User: The target is a pentapeptide repeat-containing protein from the methanotrophic gill symbiont of Bathymodiolus japonicus, possibly just one domain: MNRKMKHKICLSSTDMSNTIIVNTDLSNAVLIDTDLIYTDLSGTDLSHADLTCANLTGCILHGTNLTGTDLRGAILTRAKYTPEQIESAITDETTIF

The starting design is a 94-residue minibinder: QPSLFLDGNANLVIVKVPPGTDEDVLKKVYKFQSKVQKVLNDDDLSVDEKVEKILKLIEDFKEELSGYPVEVERKGKNEFVVYIPAYNIWIFIQ

Backbone model:
Amino acid sequence: MNRKMKHKICLSSTDMSNTIIVNTDLSNAVLIDTDLIYTDLSGTDLSHADLTCANLTGCILHGTNLTGTDLRGAILTRAKYTPEQIESAITDETTIF
Amino acid sequence: QPSLFLDGNANLVIVKVPPGTDEDVLKKVYKFQSKVQKVLNDDDLSVDEKVEKILKLIEDFKEELSGYPVEVERKGKNEFVVYIPAYNIWIFIQ
């Protein structure tokens, strides 16, 4: 089997607030407009995931892989992250910290 | 019952907890989520082996919550919904 047969996880426009999703493979996931307020994403692989316009208010991102994660339009107010994690992600002036 | 739609090959455990959930219960829920996710992440296990291990983890979790009902609904071969009414905690396994 090759990677083209791997299912993409799509949780766009869902209410994922107050959830625990730790140490999980969410690489390449589609999370556009997803409500992730106060979600624990510690150790989760979000590499190359589409989190555009997602609400990450108060999220815990300890050890979360944000390499190539699209955070344009996302809200990270009070989220717990390192500068290095944000530097690895795709952000612009619409990303709210 | 919250509605959560997942692709059948998601390999995800998602726990939904109310704000202010008791810390002792949260510890048990974190431990359960971590153990189930580790099983789902194990590429050396067949689907049947994963299901067998997850069923054992659910039984262990019920024992840890001694005295509180735990409702388990099997929605498919490898899809489970676990609900703890006393705490309004929902666990989606797929």
């Amino acid at each position: 089997m090759n990677r083209k047969m791997k299912h993409k996880i799509c949780l766009s426009s869902t209410d994922m607030s107050n959830t625990i999703i730790v140490n999980t493979d969410l690489s390449n996931a589609v999370l556009i407009d997803t409500d992730l307020i106060y979600t624990d994403l510690s150790g989760t692989d979000l590499s190359h995931a589409d989190l555009t316009c997602a609400n990450l208010t108060g999220c815990i991102l300890h050890g979360t892989n944000l390499t190539g994660t699209d955070l344009r339009g996302a809200i990270l107010t009070r989220a717990k992250y390192t500068p290095e994690q944000i530097e690895s992600a795709i952000t612009d002036e619409t990303t709210i910290f | 019952q919250p509605s959560l739609f997942l692709d059948g090959n998601a390999n995800l455990v998602i726990v939904k907890v109310p704000p202010g959930t008791d810390e002792d219960v949260l510890k048990k829920v974190y431990k359960f989520q971590s153990k189930v996710q580790k099983v789902l992440n194990d590429d050396d296990l067949s689907v049947d082996e994963k299901v067998e291990k997850i069923l054992k983890l659910i039984e262990d979790f019920k024992e840890e919550l001694s005295g509180y009902p735990v409702e388990v609904e099997r929605k498919g071969k490898n899809e489970f919904v676990v609900y703890i009414p006393a705490y309004n905690i929902w666990i989606f396994i797929q």

Where do they meet?

Advisor: On target loops, mainly from H7 to L26, plus D40. The binder's first strand pairs with the target backbone around I20, flanked by an N-terminal loop and the first helix. All structures and outcomes here are predictions, with no measured affinities behind them.

User: What do L6M and F92Y do? Binder L6 rests on target L11, while F92 has no steady target contact.

Advisor: They are predicted to be harmless but no help, so the starting design stays. Neither new residue holds a contact, and binder L12 loses target I9 and T24. Those contacts may be dispensable.

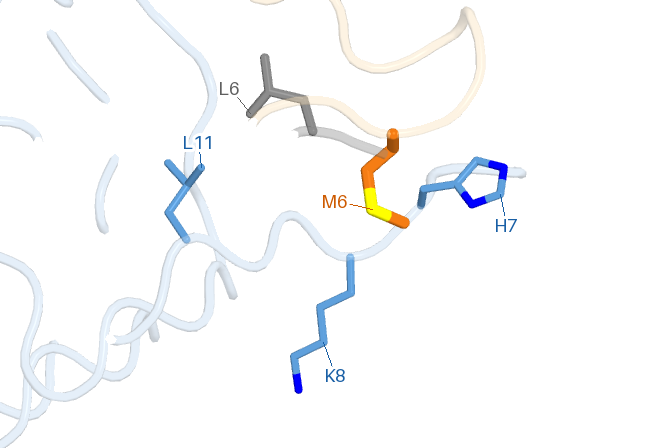
L6M near target H7, K8 and L11, with the old side chain gray, the new one orange and target residues blue. These views use one predicted model apiece and draw its polar contacts as dashes; only those that persist from model to model count as bonds in the text.

User: And D7N, Y30Q and Q37A? D7 hydrogen-bonds to target H7, Y30 to target D40 while covering I20, and Q37 to target T24.

Advisor: The predicted effect is negative. Q30 still reaches target I20 and D40, but the bonds to H7 and T24 vanish. Alanine's lack of a polar tip may contribute.

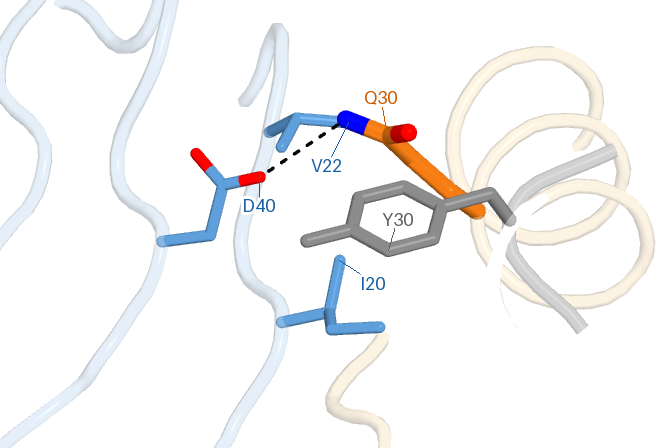
Y30Q with target I20, V22 and D40.

User: What about D7L, V17I, Q33K and K77D? D7 meets target H7, V17 pairs with target N18's backbone, Q33 touches target I20 and V22, and K77 lies clear.

Advisor: This design underperforms in silico. L7 moves to target C10, I17 adds target I20, and K33 bonds to target T24. However, binder Q37 and N41 lose their bonds to target T24 and N23, so lysine may displace useful contacts.

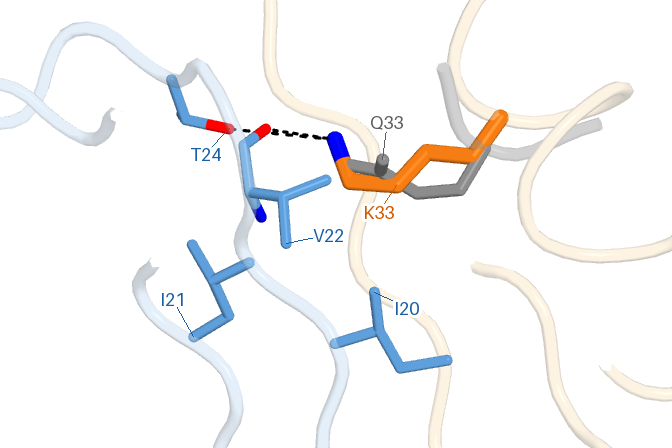
Q33K with target I20, I21, V22 and T24.

User: How about L4I, A10W and L26E? L4 lies against target M16, A10 grazes target I9, and binder L26 grazes target I20.

Advisor: They are predicted to diminish binding sharply, leaving no reliable pose. Tryptophan's bulk or a charge near hydrophobic target I20 could be responsible.

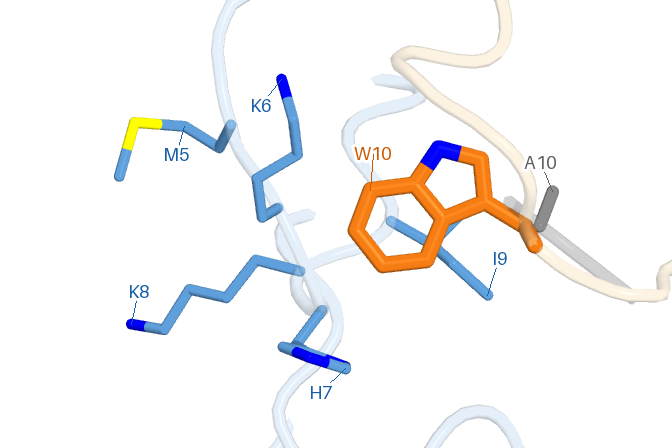
A10W beside target residues M5 to I9.

User: And L12I, K16A and Q33M? L12 contacts target I9, T24 and L26. K16 forms a salt bridge with target D15 and hydrogen bonds with S17. Q33 meets target I20 and V22.

Advisor: This design is far less likely to bind, by the model, and its placement is uncertain. Losing lysine's polar network is a plausible cause, though nothing isolates it.

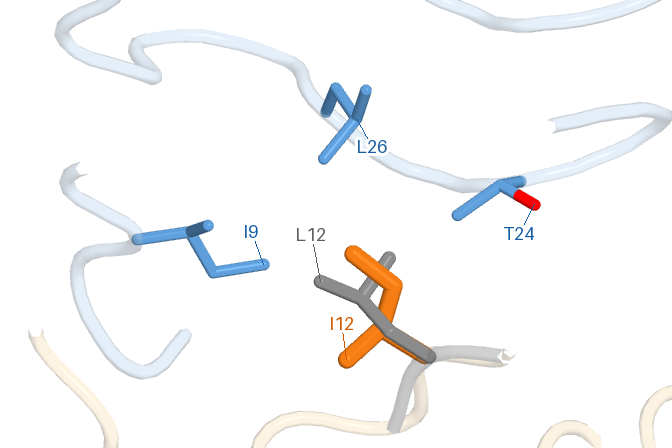
L12I with target I9, T24 and L26.

User: What of L6A, D7N, I14P and Q33N? L6 touches target L11, D7 target H7, I14 target M16, T19 and I21, and Q33 target I20 and V22.

Advisor: The predicted effect is strongly negative, with no dependable complex. Proline lacks a backbone NH and may distort the strand that pairs with the target.

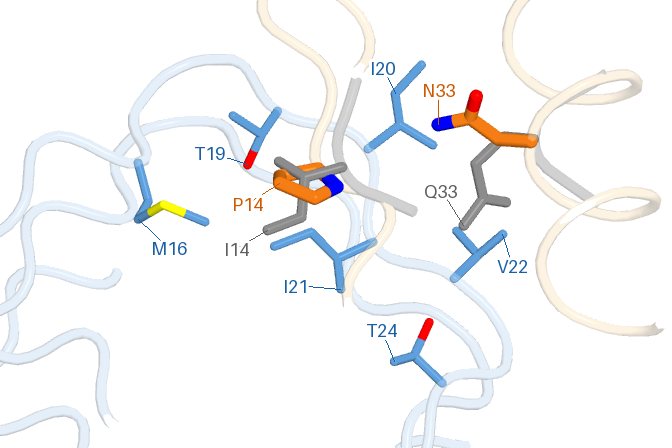
I14P and Q33N laid onto the earlier pose, with target M16, T19 to V22 and T24.

User: Suppose we try A10P, Q33R and D43E. A10 skims target I9, Q33 meets target I20 and V22, and D43 has no lasting contact.

Advisor: Predicted binding hardly changes, so the starting design remains the best design so far. P10 settles against target I9, and R33 bonds to target I20, V22 and T24. Binder Q37 loses its T24 bond and the strand sheds some packing, perhaps cancelling the gains.

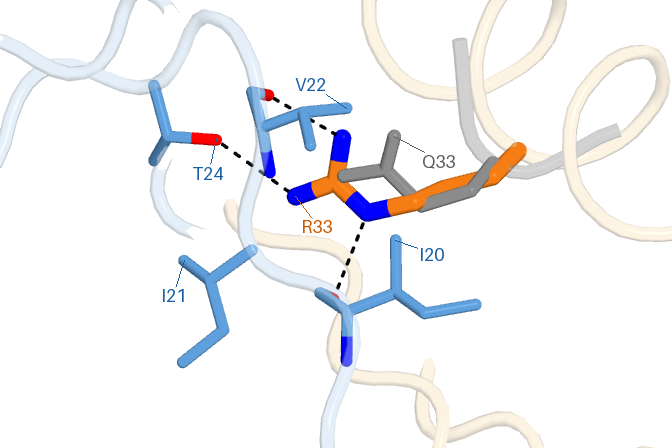
Q33R with target I20, I21, V22 and T24.

User: What happens with N9G and Y30K? N9 brushes target H7, and Y30 contacts target I20 and D40.

Advisor: The pair is predicted to be harmful, although K30 forms a salt bridge with target D40 and still touches I20. The aromatic ring may cover that spot better, or glycine may loosen the loop.

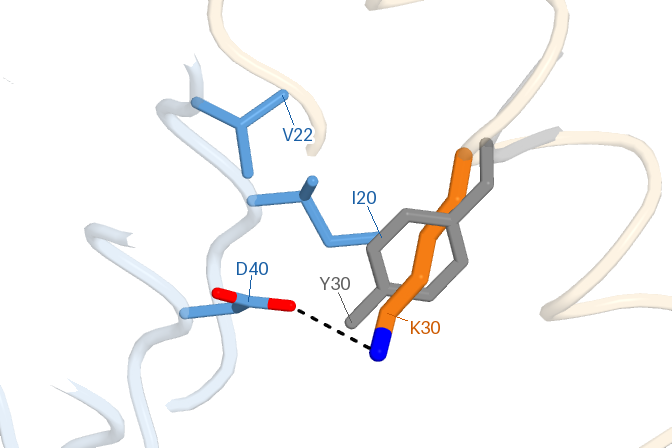
Y30K with target I20, V22 and D40.

User: And L4F, L6M, L12I and D43E? L4 touches target M16, L6 target L11, and L12 target I9, T24 and L26, while D43 stays clear.

Advisor: Together they are predicted to boost binding, giving the best design so far. F4 spans target L11 and M16, while M6 only grazes L11. I12 keeps target T24 and L26, and binder A10 takes up target I9. The ring probably covers the hydrophobic patch more fully. L12I also now looks an unlikely sole cause of the earlier collapse.

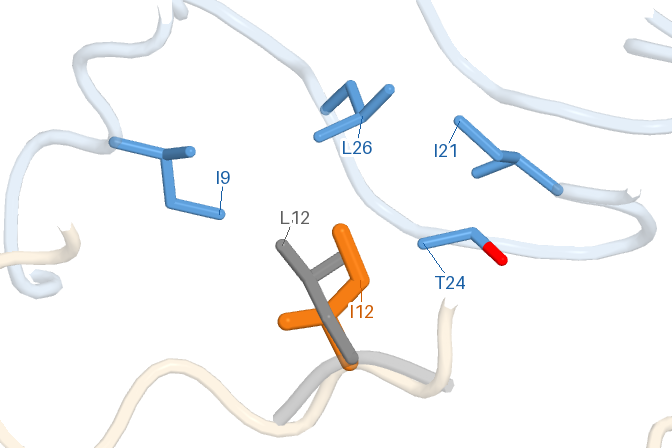
L12I with target I9, I21, T24 and L26.

User: From there, what about M6Y and K16P? M6 brushes target L11, and K16 engages target D15, S17 and T19.

Advisor: This design badly underperforms in silico and finds no convincing pose. Like alanine, proline removes the lysine's charge, and it may also bend the strand. M6Y could contribute too.

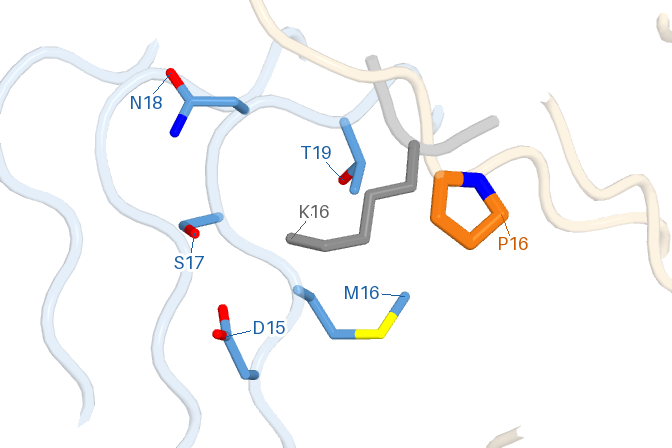
K16P with target residues D15 to T19.

User: How do F4Y and D7E fare? F4 covers target L11 and M16, and D7 now only skims target H7 and K8.

Advisor: The predicted effect is positive, and both carry forward. Y4 keeps the packing and adds a hydrogen bond to target D15's backbone, while binder M6 gains target I9. E7 hardly touches the target, so the new hydroxyl is the likelier contributor.

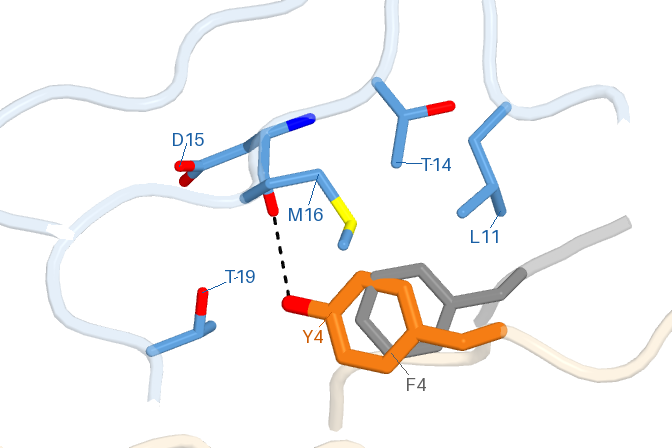
F4Y with target L11, T14, D15, M16 and T19.

User: And L26E with Y30W? Binder L26 grazes target I20, and Y30 contacts target I20 and D40.

Advisor: They are predicted to be very harmful, with no trustworthy pose. Tryptophan is bulkier and lacks the hydroxyl for target D40. Both designs containing L26E collapse, however, so either change could be responsible.

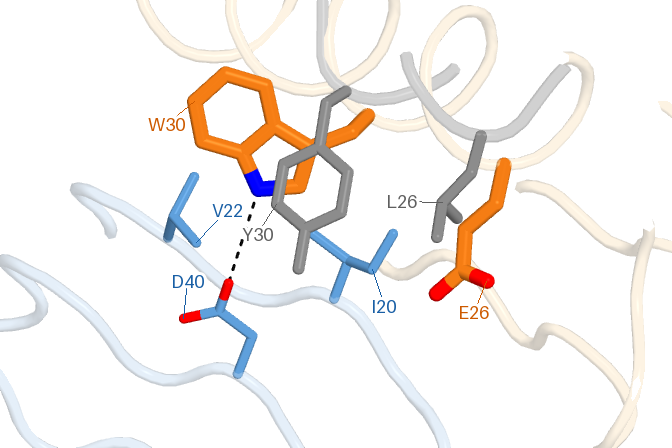
Y30W and L26E with target I20, V22 and D40.

User: What about A10L, I12K, V17L and Q37N? A10 rests on target I9, I12 and Q37 meet target T24, and V17 pairs with target N18.

Advisor: By the model, this design is much less likely to bind, and no clear pose emerges. Lysine puts a charge beside hydrophobic target residues, and asparagine may be too short for T24.

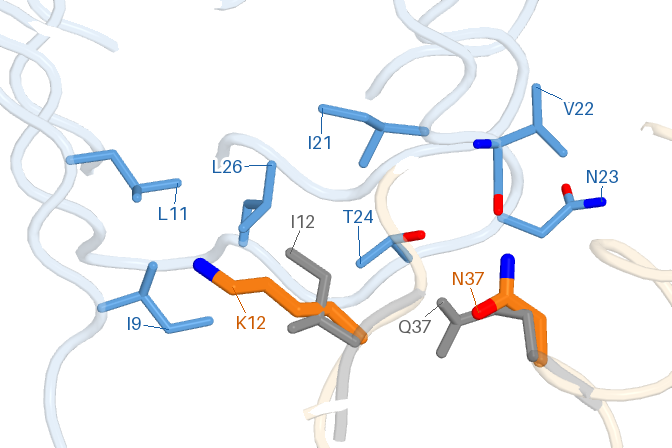
Q37N and I12K laid onto the earlier pose, with target I9, L11, I21 to T24 and L26.

User: Consider A10P, Q33S and V81L. A10 touches target I9, Q33 meets target I20 and V22, and V81 makes no steady contact.

Advisor: This combination outperforms in silico and becomes the best design so far. P10 keeps target I9, S33 only brushes target I20, and binder V17 gains I20. Proline may stiffen the loop, and serine may leave its neighbors room. L81 stays off the interface, and no change can claim the gain alone.

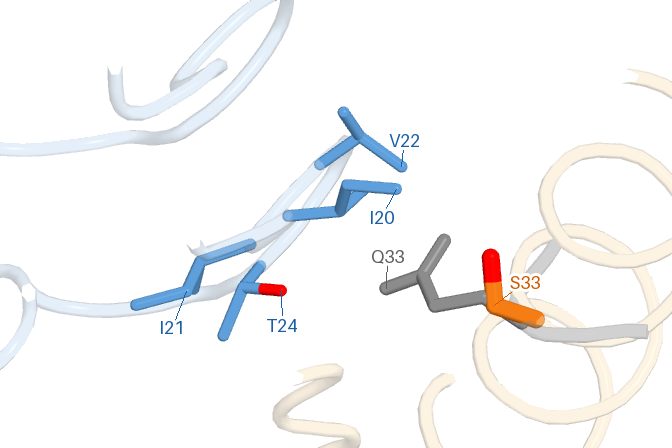
Q33S with target I20, I21, V22 and T24.

User: And N9Q with N11I? N9 has no lasting target contact, and N11 skims target T24.

Advisor: They are predicted to diminish binding. Q9 grazes target H7, and I11 grazes target T24. These contacts do not explain the decline.

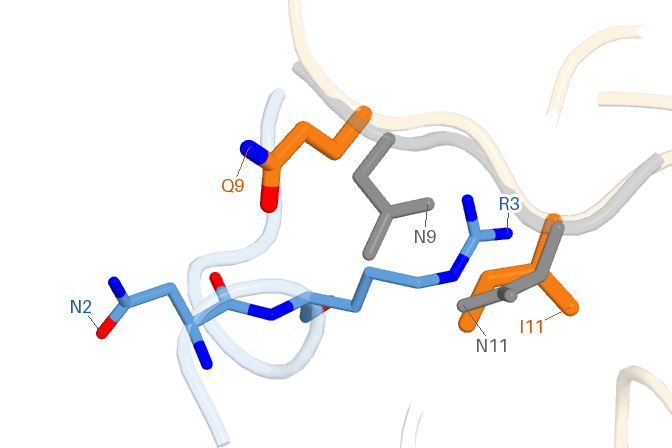
N9Q and N11I with target N2 and R3.

User: What of M6F, V13L and N41Q? M6 lies on target I9 and L11, V13 brushes target I20 and I21, and N41 bonds to target N23's backbone.

Advisor: The predicted effect is negative. The new residues keep similar contacts, but binder Y4 loses its bond to target D15, and binder I12 and V17 lose target I21 and I20. Larger side chains may shift the fit.

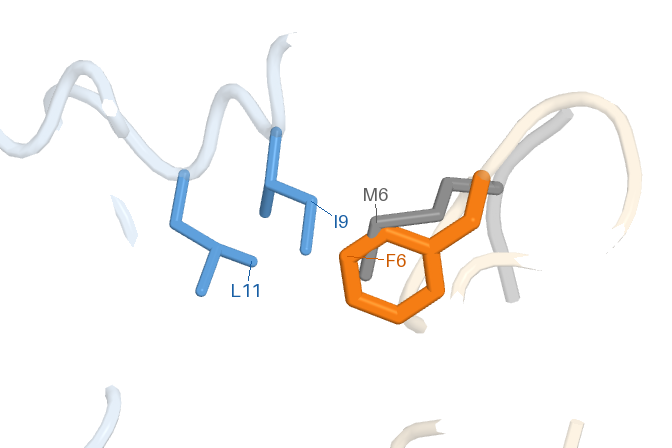
M6F with target I9 and L11.

User: How about M6P, N9D, V17I and Q37N? M6 covers target I9 and L11, N9 is free, V17 meets target N18 and I20, and Q37 bonds to target T24.

Advisor: A large drop in binding is predicted. P6 and I17 keep their contacts, and D9 brushes target H7. N37 bonds to target V22's backbone instead of T24, and binder N41 loses target N23. The shorter amide may unseat this end of the helix.

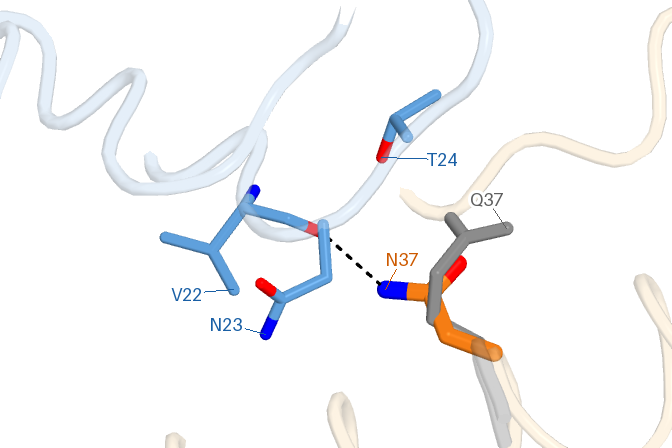
Q37N with target V22, N23 and T24.

User: Which design is best overall?

Advisor: The one carrying L4Y, L6M, D7E, A10P, L12I, Q33S, D43E and V81L. It far outperforms the start in silico, with a confidently predicted interface.

Its sequence is: QPSYFMEGNPNIVIVKVPPGTDEDVLKKVYKFSSKVQKVLNDEDLSVDEKVEKILKLIEDFKEELSGYPVEVERKGKNEFLVYIPAYNIWIFIQ

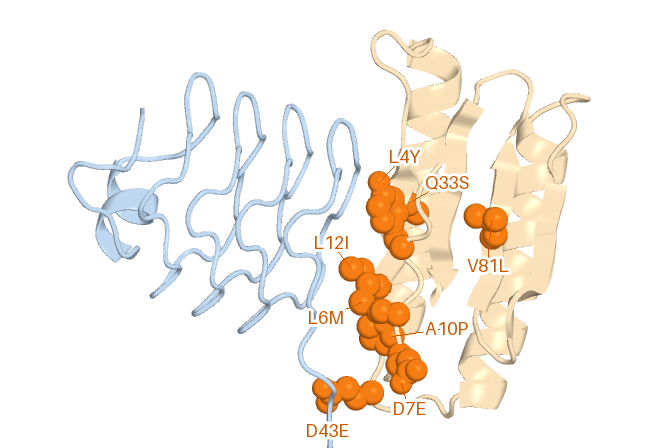
The final complex, with the target pale blue, the binder pale orange and side chains that differ from the start as orange spheres.

User: What does this target want from a binder?

Advisor: The predictions favor backbone pairing of binder V15 and V17 with target I20 and N18. Alongside, hydrophobic I12 and I14 cover target M16, T19, I21 and T24, and positively charged K16 meets target D15 and S17.

In the loop, they favor tyrosine at position 4, packing on target M16 and bonding to D15's backbone, with M6 and P10 covering target I9 and L11. On the helix, they favor Y30 for target I20 and D40, a glutamine at 37 long enough for target T24, and N41 for target N23. Position 33 can be small.

Because the changes come in groups, the warnings are inferences. Avoid proline in the pairing strand, charge at binder positions 12 and 26, replacing K16 or Y30, shortening Q37, and long basic side chains at 33 that compete for target T24.